Antibody Fv substitutions against small nuclear ribonucleoprotein G from Alveolata

Target sequence: MGIFKSGSPADLRRFMDKRLDIKLNGKRHIVGLLRGYDNFMNLVLENTVEVTSKGNKEIGTVIIRGNSVVMWECLDKVHIK

Starting Fv, numbered sequentially along each chain: VH: QVQLQQSGADLVRPGASVKLSCTASGFTFTEYYIHWVKQRPEQGLEWIGRIDPENGDTKYAPKFQDKATLTADTSSNTAYLQLSSLTSEDTAVYYCGRLNEEDSWGQGTTLTVSS VL: DIVMTQSQKLMSTSVGDRVSITCKASQIISIHLAWYQQKPGQSPKPLIYLAMKRHTGVPDRFTGSGSGTDFTLTINNVQSDDLADYFCLQEKNLPWTFGAGTKLELK

This is the structural model for those sequences.
Amino acid sequence: MGIFKSGSPADLRRFMDKRLDIKLNGKRHIVGLLRGYDNFMNLVLENTVEVTSKGNKEIGTVIIRGNSVVMWECLDKVHIK
Amino acid sequence: QVQLQQSGADLVRPGASVKLSCTASGFTFTEYYIHWVKQRPEQGLEWIGRIDPENGDTKYAPKFQDKATLTADTSSNTAYLQLSSLTSEDTAVYYCGRLNEEDSWGQGTTLTVSS
Amino acid sequence: DIVMTQSQKLMSTSVGDRVSITCKASQIISIHLAWYQQKPGQSPKPLIYLAMKRHTGVPDRFTGSGSGTDFTLTINNVQSDDLADYFCLQEKNLPWTFGAGTKLELK
């Protein structure tokens, strides 16, 4: 599965319950399970880990504003119908 | 380019202390933990601990709590591992590293403890 | 402490084969697992972080998989340059702990 950048159309439905590796503005980096989304690419992630220069931090359930997302990719195998 | 340069091999007597160095370049030293790892052929790799160079905060594996002391000098971008009351069990290769997604290891320092 | 078990200490293979090296954690570690390659006289070389992400410069014939307690490093189309020791590291809980390693050698 390829890398998706901000402004790219994506059907997030097929990525529900999959691990997403997400790069945010400000050089922030998170990995979490996709549990919800909207048309503006606001995301709800669970079991979320923030990858930092001083290690990984478990940050739990978070809401990510779509405008903060620079790029993302899916880490799990996605079944194509 | 990220680099961690470690001090050269050392031969020391039992009961002595030694201080191994790890000098960082190519990144902002205070933004990353520096980890230390011991390697022996029969015991494999053992995590000793890590230090936050920004404030000196340390964490140690329990078995190294009374053996190892980690320090850092931000003026020289150098982390140090001090080992006390040396025995033959301290004979090993010691690595420093940044151990995360931007993983980088020093070249290792061989310490030999012998009478 | 979390014990990391690599049940195969030595694996014999041929160039071109597919090899799977396993690592099992004594407790759930989610995806907080890294894989390293080490050749004699060298520092460990990072291969995989977050159980499945390749470090920069690692060929795509190296893949990591797994979550929770059971993890696998798969090497497709083994090359002679891949003959080395391979070990896992859990980064979930302090103290961080390594597997004992799996040596990959030619038949």

All structures here are models, and every effect on binding is predicted from them rather than measured.

1. Problem: The first baseline is the starting design, which has no reliable pose, so neither heavy-chain Tyr33 (CDR-H1) nor light-chain Met52 (CDR-L2) has known contacts. Does heavy-chain Y33D with light-chain M52F reduce predicted binding? Solution: No, it holds, and the baseline stays. Asp33 rests against target Lys54, and Phe52 against target Arg19 and Leu75, but these contacts bring no clear gain.

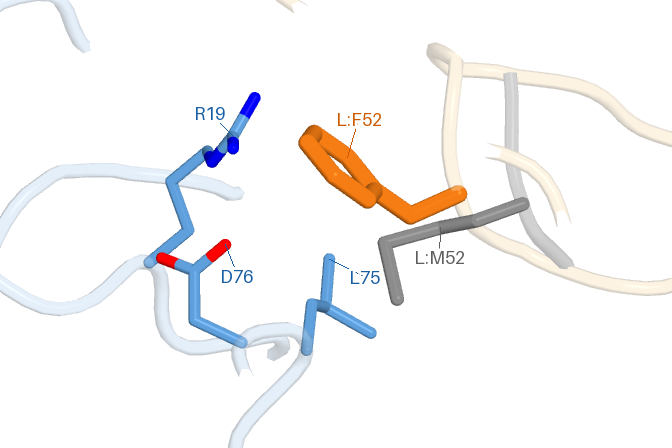
Light-chain M52F near target Arg19, Leu75 and Asp76, with the old side chain gray, the new one orange and target residues blue. In every panel, a dashed line is a polar contact in that particular model; a bond that most other predictions lack is treated as absent in the text.

2. Problem: Light-chain Leu50 and Lys53 lie in CDR-L2, with no established partners. Rank L50G/K53N against the baseline: which is predicted to bind more strongly? Solution: The baseline, so the pair is dropped. The variant has no dependable pose either. Glycine removes a hydrophobic side chain and asparagine removes a charge, but this comparison cannot separate their effects.

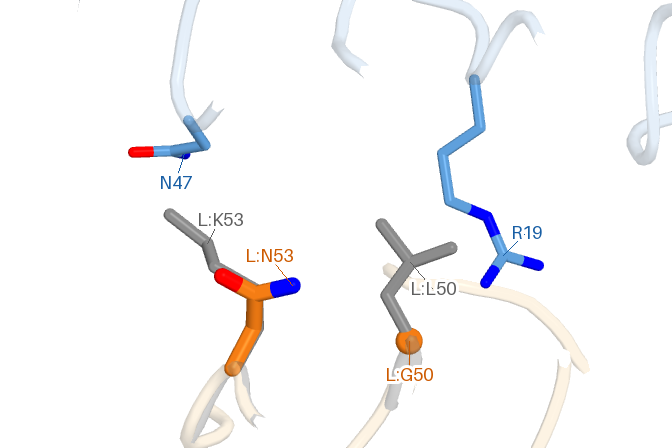
Light-chain L50G/K53N near target Arg19 and Asn47, with the old binder overlaid on the new pose.

3. Problem: Heavy-chain Asn100, in CDR-H3, has no assignable contacts. Is any binding penalty predicted from N100D? Solution: None, and no bonus either, so Asn100 stays. Aspartate adds a negative charge with almost the same shape, and the pose remains uncertain.

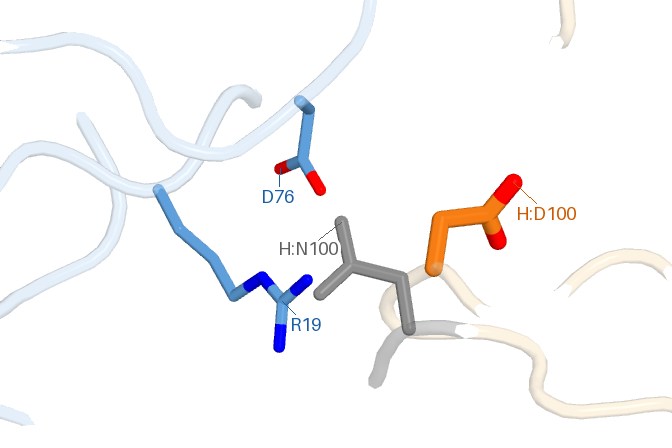
Heavy-chain N100D near target Arg19 and Asp76, with the old binder overlaid on the new pose.

4. Problem: What light-chain Lys92 in CDR-L3 touches is unresolved. Say whether K92H hurts or helps predicted binding. Solution: Neither, and Lys92 is kept. A shorter, mostly neutral ring replaces a flexible positive side chain without settling the Fv on the target.

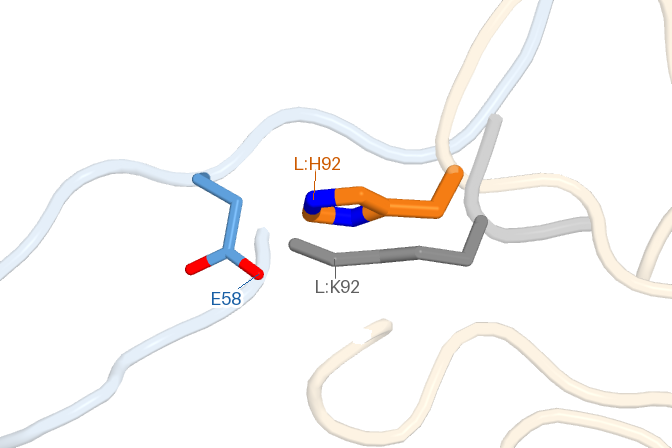
Light-chain K92H near target Glu58.

5. Problem: Light-chain Ile31 sits in CDR-L1, its partners unknown. Does I31E reduce predicted binding? Solution: No, it is about unchanged, and the baseline stands. Trading a hydrocarbon for an acid is a big chemical change, but with both poses uncertain, the tie says little about what a formed interface would tolerate.

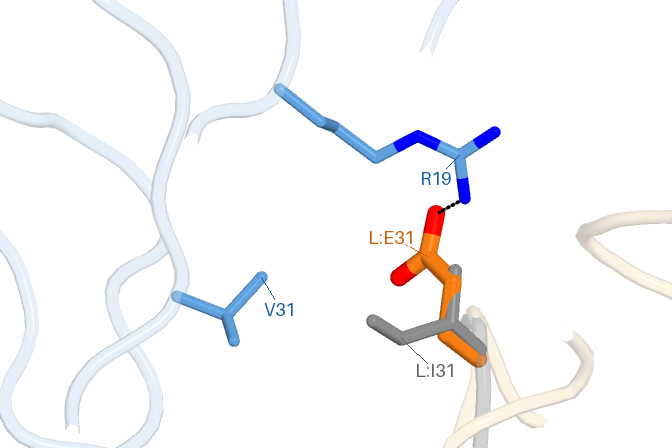
Light-chain I31E near target Arg19 and Val31.

6. Problem: Heavy-chain Glu31 (CDR-H1) and Asp52 (CDR-H2) are acids with no defined contacts. Which is expected to bind more strongly, E31I/D52F or the baseline? Solution: The baseline, which is retained. Two negative charges give way to hydrophobic groups, and no trustworthy pose shows which substitution matters.

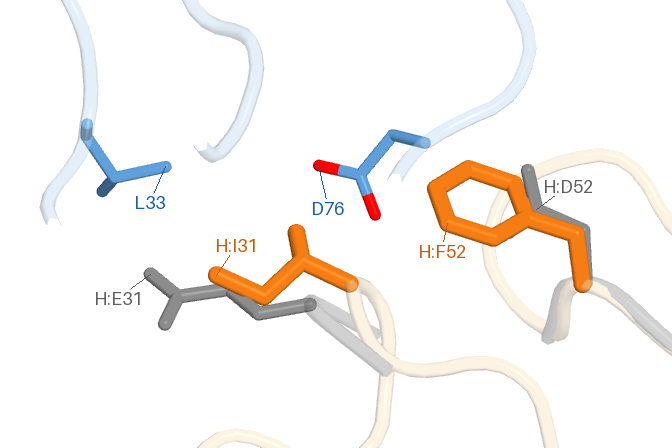
Heavy-chain E31I/D52F near target Leu33 and Asp76, with the old binder overlaid on the new pose.

7. Problem: Neither heavy-chain Asp52 nor light-chain Lys53 can be matched to a target residue. Is any penalty predicted from heavy-chain D52Y with light-chain K53W? Solution: Yes, and both are discarded. Large aromatic rings might crowd the loops or displace useful charges, but the placement is too uncertain to tell.

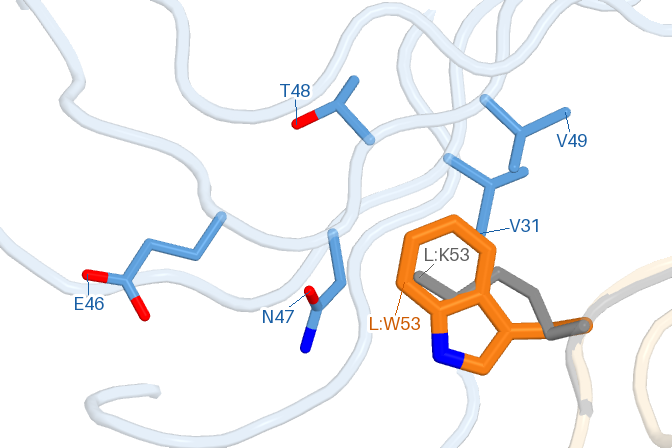
Light-chain K53W near target Val31, Glu46, Asn47, Thr48 and Val49, with the old binder overlaid on the new pose.

8. Problem: Light-chain Ile31 and Met52 are hydrophobic residues without established contacts. Does I31V/M52F hurt or help modeled binding? Solution: Neither, so the baseline stays. One side chain shrinks and the other stiffens, both remain hydrophobic, and no reliable interface emerges.

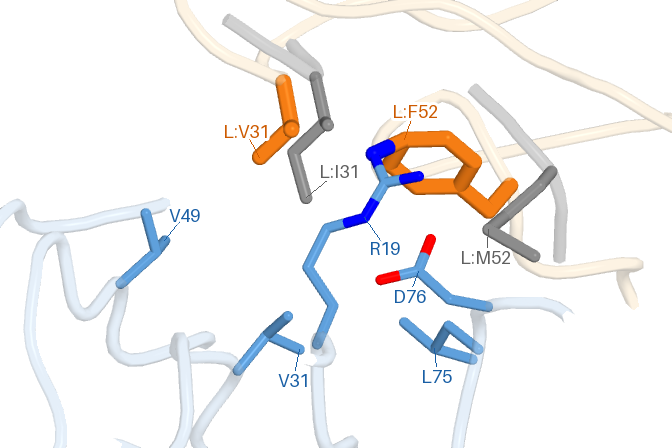
Light-chain I31V/M52F near target Arg19, Val31, Val49, Leu75 and Asp76.

9. Problem: Heavy-chain Glu31 and light-chain Leu50 have no identified partners. Does heavy-chain E31K with light-chain L50F reduce predicted binding? Solution: No, it holds, and neither is adopted. A charge reversal and a larger hydrophobic group leave the pose unresolved; they may each do little, or they may cancel.

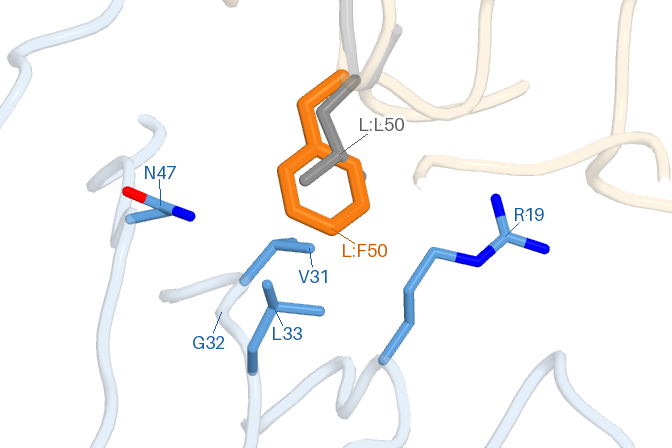
Light-chain L50F near target Arg19, Val31, Gly32, Leu33 and Asn47, with the old binder overlaid on the new pose.

10. Problem: The contacts of heavy-chain Asn100 are undetermined. Rank N100S against the baseline for predicted binding. Solution: They look equivalent, and Asn100 remains. Serine is smaller but still polar, and like aspartate it fails to establish a pose.

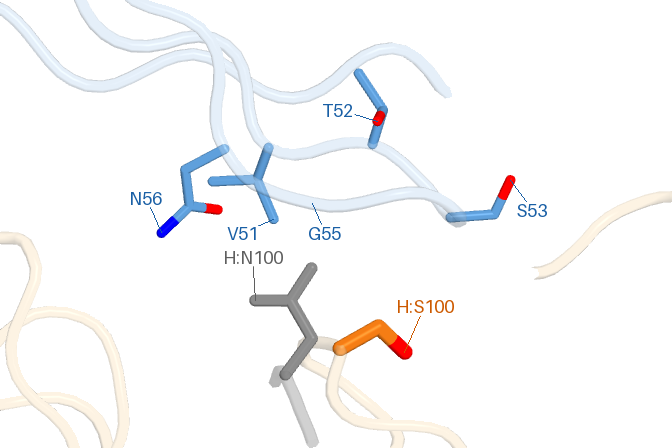
Heavy-chain N100S near target Val51, Thr52, Ser53, Gly55 and Asn56.

11. Problem: Heavy-chain Asp52 and light-chain Leu50 make no contacts that can be trusted. Is any penalty expected from heavy-chain D52L with light-chain L50F? Solution: Yes, so the baseline stands. No clear pose explains the loss. Still, L50F was part of a neutral pair in variant 9, while every pair replacing Asp52 has fared worse. This casts suspicion on losing the acid, without isolating it.

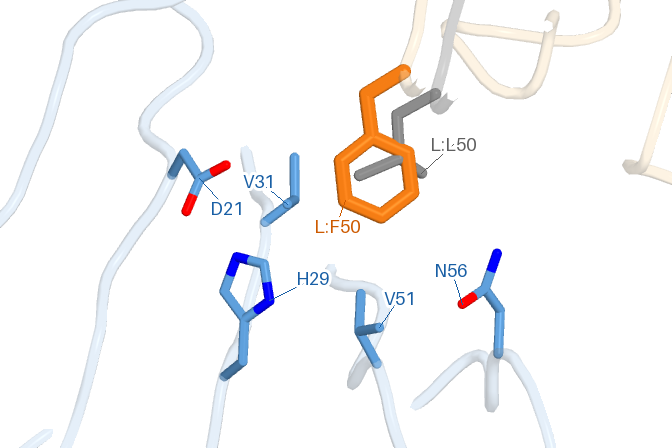
Light-chain L50F near target Asp21, His29, Val31, Val51 and Asn56.

12. Problem: Heavy-chain Asp57, in CDR-H2, has no known partner. Say whether D57E hurts or helps predicted binding. Solution: Neither, and Asp57 is kept. The substitution preserves the charge and adds a little reach, leaving the pose in doubt.

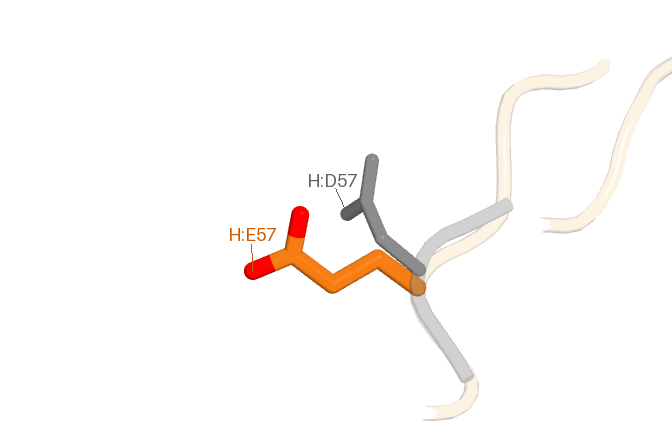
Heavy-chain D57E, with no target residue close enough to draw.

13. Problem: Heavy-chain Glu101 (CDR-H3) and light-chain Leu50 have no settled place on the target. Does heavy-chain E101L with light-chain L50G reduce predicted binding? Solution: Yes, and the pair is set aside. There are no dependable contacts to interpret. L50G also appeared in variant 2, but the loss of the glutamate could contribute here.

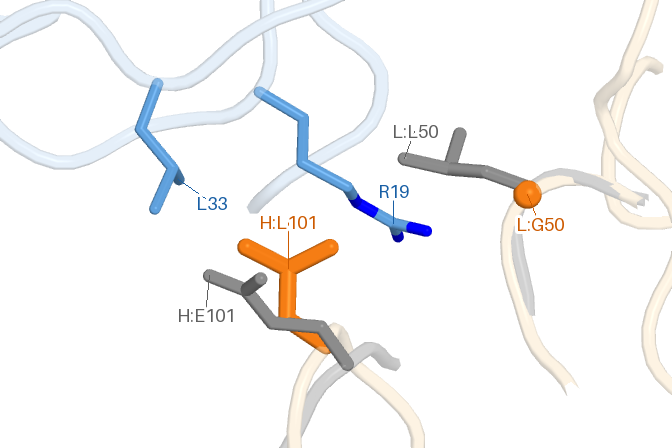
Heavy-chain E101L and light-chain L50G near target Arg19 and Leu33, with the old binder overlaid on the new pose.

14. Problem: Light-chain Lys53 has no defined contacts in the baseline. Which is predicted to bind more strongly, K53N or the baseline? Solution: The variant appears far stronger and becomes the baseline. The Fv now takes a defined pose, with Asn53 hydrogen bonding to Asp21 on a target strand. Lysine could also pair with an acid, so the advantage probably lies in how a short, neutral amide fits. Variant 2 differs from this one only by L50G, which shows that removing the Leu50 side chain erases the predicted gain.

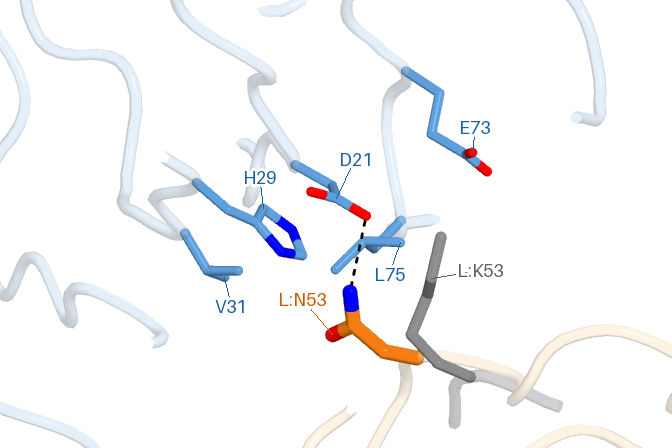
Light-chain K53N near target Asp21, His29, Val31, Glu73 and Leu75.

15. Problem: In the new baseline, heavy-chain Tyr33 lies against Lys54 in a target loop, while light-chain Leu94 (CDR-L3) makes no persistent contact. Is any penalty predicted from heavy-chain Y33N with light-chain L94V? Solution: None; it is a bonus, and both substitutions pass into the baseline. Asn33 still rests against Lys54 and adds a hydrogen bond to its backbone, whereas Val94 has no lasting contact. The smaller amide may suit the loop's exposed backbone, although neither substitution is tested alone.

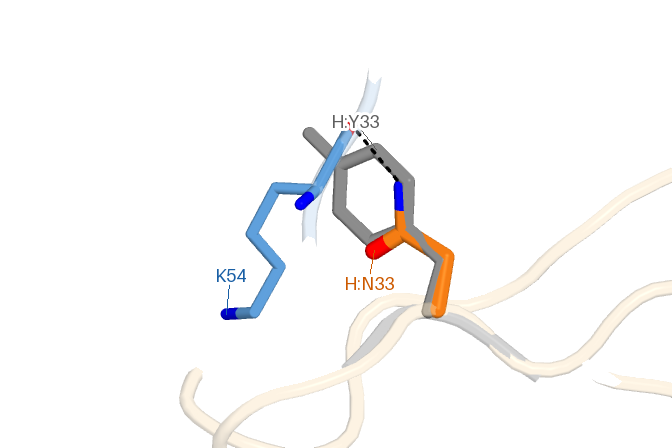
Heavy-chain Y33N beside target Lys54.

16. Problem: Light-chain Ile31 now packs against Val49 on a target strand. Say whether I31D hurts or helps predicted binding. Solution: It hurts, and Ile31 stays. Asp31 forms a salt bridge with target Arg19, and heavy-chain Asn100 gains packing against target Ser53, but the contact between position 31 and Val49 is lost. An exposed ion pair probably cannot repay the lost hydrophobic packing and the cost of drawing an acid out of water. The neutral result for I31E came in a baseline with no defined interface to disturb.

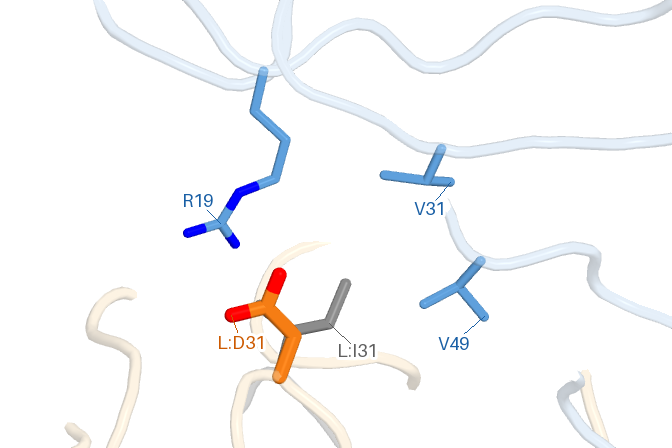
Light-chain I31D near target Arg19, Val31 and Val49.

17. Problem: Heavy-chain Asn33 touches target Lys54 and hydrogen bonds to its backbone; light-chain Met52 lies across target Arg19, Leu75 and Asp76. Does heavy-chain N33Y with light-chain M52L reduce predicted binding? Solution: Yes, so the baseline is kept. Tyr33 retains the packing but loses the hydrogen bond. Leu52 touches Arg19 and Leu75 but misses Asp76, perhaps because it is shorter and branched. Light-chain Ile31 picks up contact with Arg19, evidently too little to compensate. Either substitution, or both, could be responsible.

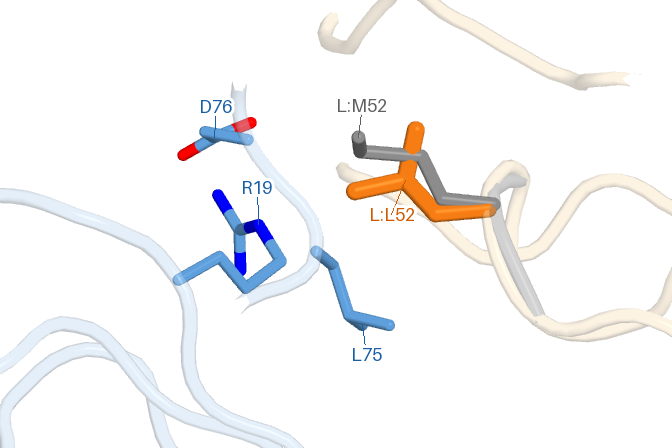
Light-chain M52L near target Arg19, Leu75 and Asp76.

18. Problem: Heavy-chain Asn33 holds target Lys54 as before, while light-chain Asn53 in this baseline only grazes target Asp21, His29, Val31 and Leu75. Rank heavy-chain N33Y with light-chain N53F against the baseline for predicted binding. Solution: The baseline is far stronger and is retained. The variant loses its reliable pose altogether. Since Tyr33 allowed a defined pose in variants 14 and 17, Phe53 is the likelier cause. Its ring may be too bulky for this spot, which would also fit the results with lysine and tryptophan.

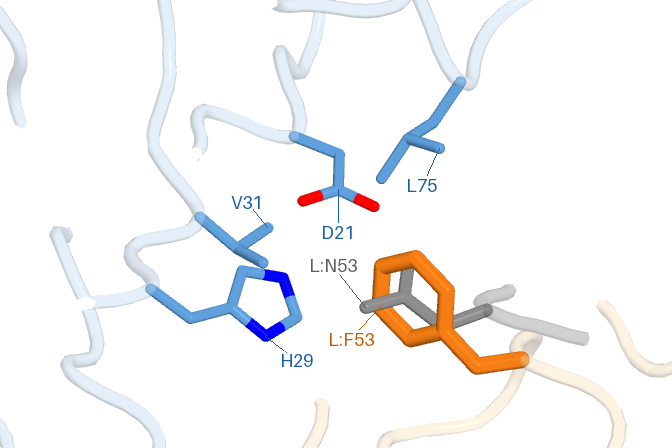
Light-chain N53F near target Asp21, His29, Val31 and Leu75.

The best design overall is variant 15, carrying heavy-chain Y33N and light-chain K53N/L94V. It has a confidently modeled interface and is predicted to bind far better than the start.

Final Fv: VH: QVQLQQSGADLVRPGASVKLSCTASGFTFTEYNIHWVKQRPEQGLEWIGRIDPENGDTKYAPKFQDKATLTADTSSNTAYLQLSSLTSEDTAVYYCGRLNEEDSWGQGTTLTVSS VL: DIVMTQSQKLMSTSVGDRVSITCKASQIISIHLAWYQQKPGQSPKPLIYLAMNRHTGVPDRFTGSGSGTDFTLTINNVQSDDLADYFCLQEKNVPWTFGAGTKLELK

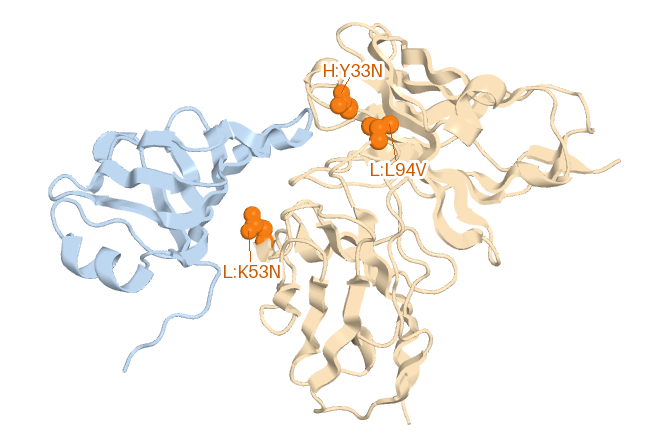
The final complex, with the target pale blue, the binder pale orange and side chains that differ from the start shown as orange spheres.

The predictions favor a polar, acidic heavy-chain surface around the target's Ser53 and Lys54 loop. Heavy-chain Asp52 and Glu54 form salt bridges with target Lys54, which also hydrogen bonds to the Thr30 backbone and, through its own backbone, to Asn33. Target Ser53 packs against heavy-chain Tyr32 and hydrogen bonds with the Glu31 backbone and Asn100. Nearby, heavy-chain Glu101 hydrogen bonds to target His29 and rests on Val51.

On the target's strands, the models favor hydrophobic light-chain side chains. Leu50 covers target Val31, Val49 and Asn56, Ile31 and His32 meet Val49, and framework Tyr49 lies against His29. Flexible Met52 spans target Arg19, Leu75 and Asp76. Polar contacts complete the patch: light-chain His32 and Lys92 engage target Glu58, and the Gly66 backbone hydrogen bonds to Arg19. Light-chain position 53 does best with a small, neutral amide, apparently for fit, since its hydrogen bond to Asp21 does not persist in the final model.

The predictions argue most directly against lysine at light-chain 53, glycine at light-chain 50, and trading the packing of light-chain Ile31 for an aspartate salt bridge. On evidence from paired substitutions, they also disfavor aromatic rings at light-chain 53 and hydrophobic replacements for heavy-chain Asp52 or Glu101.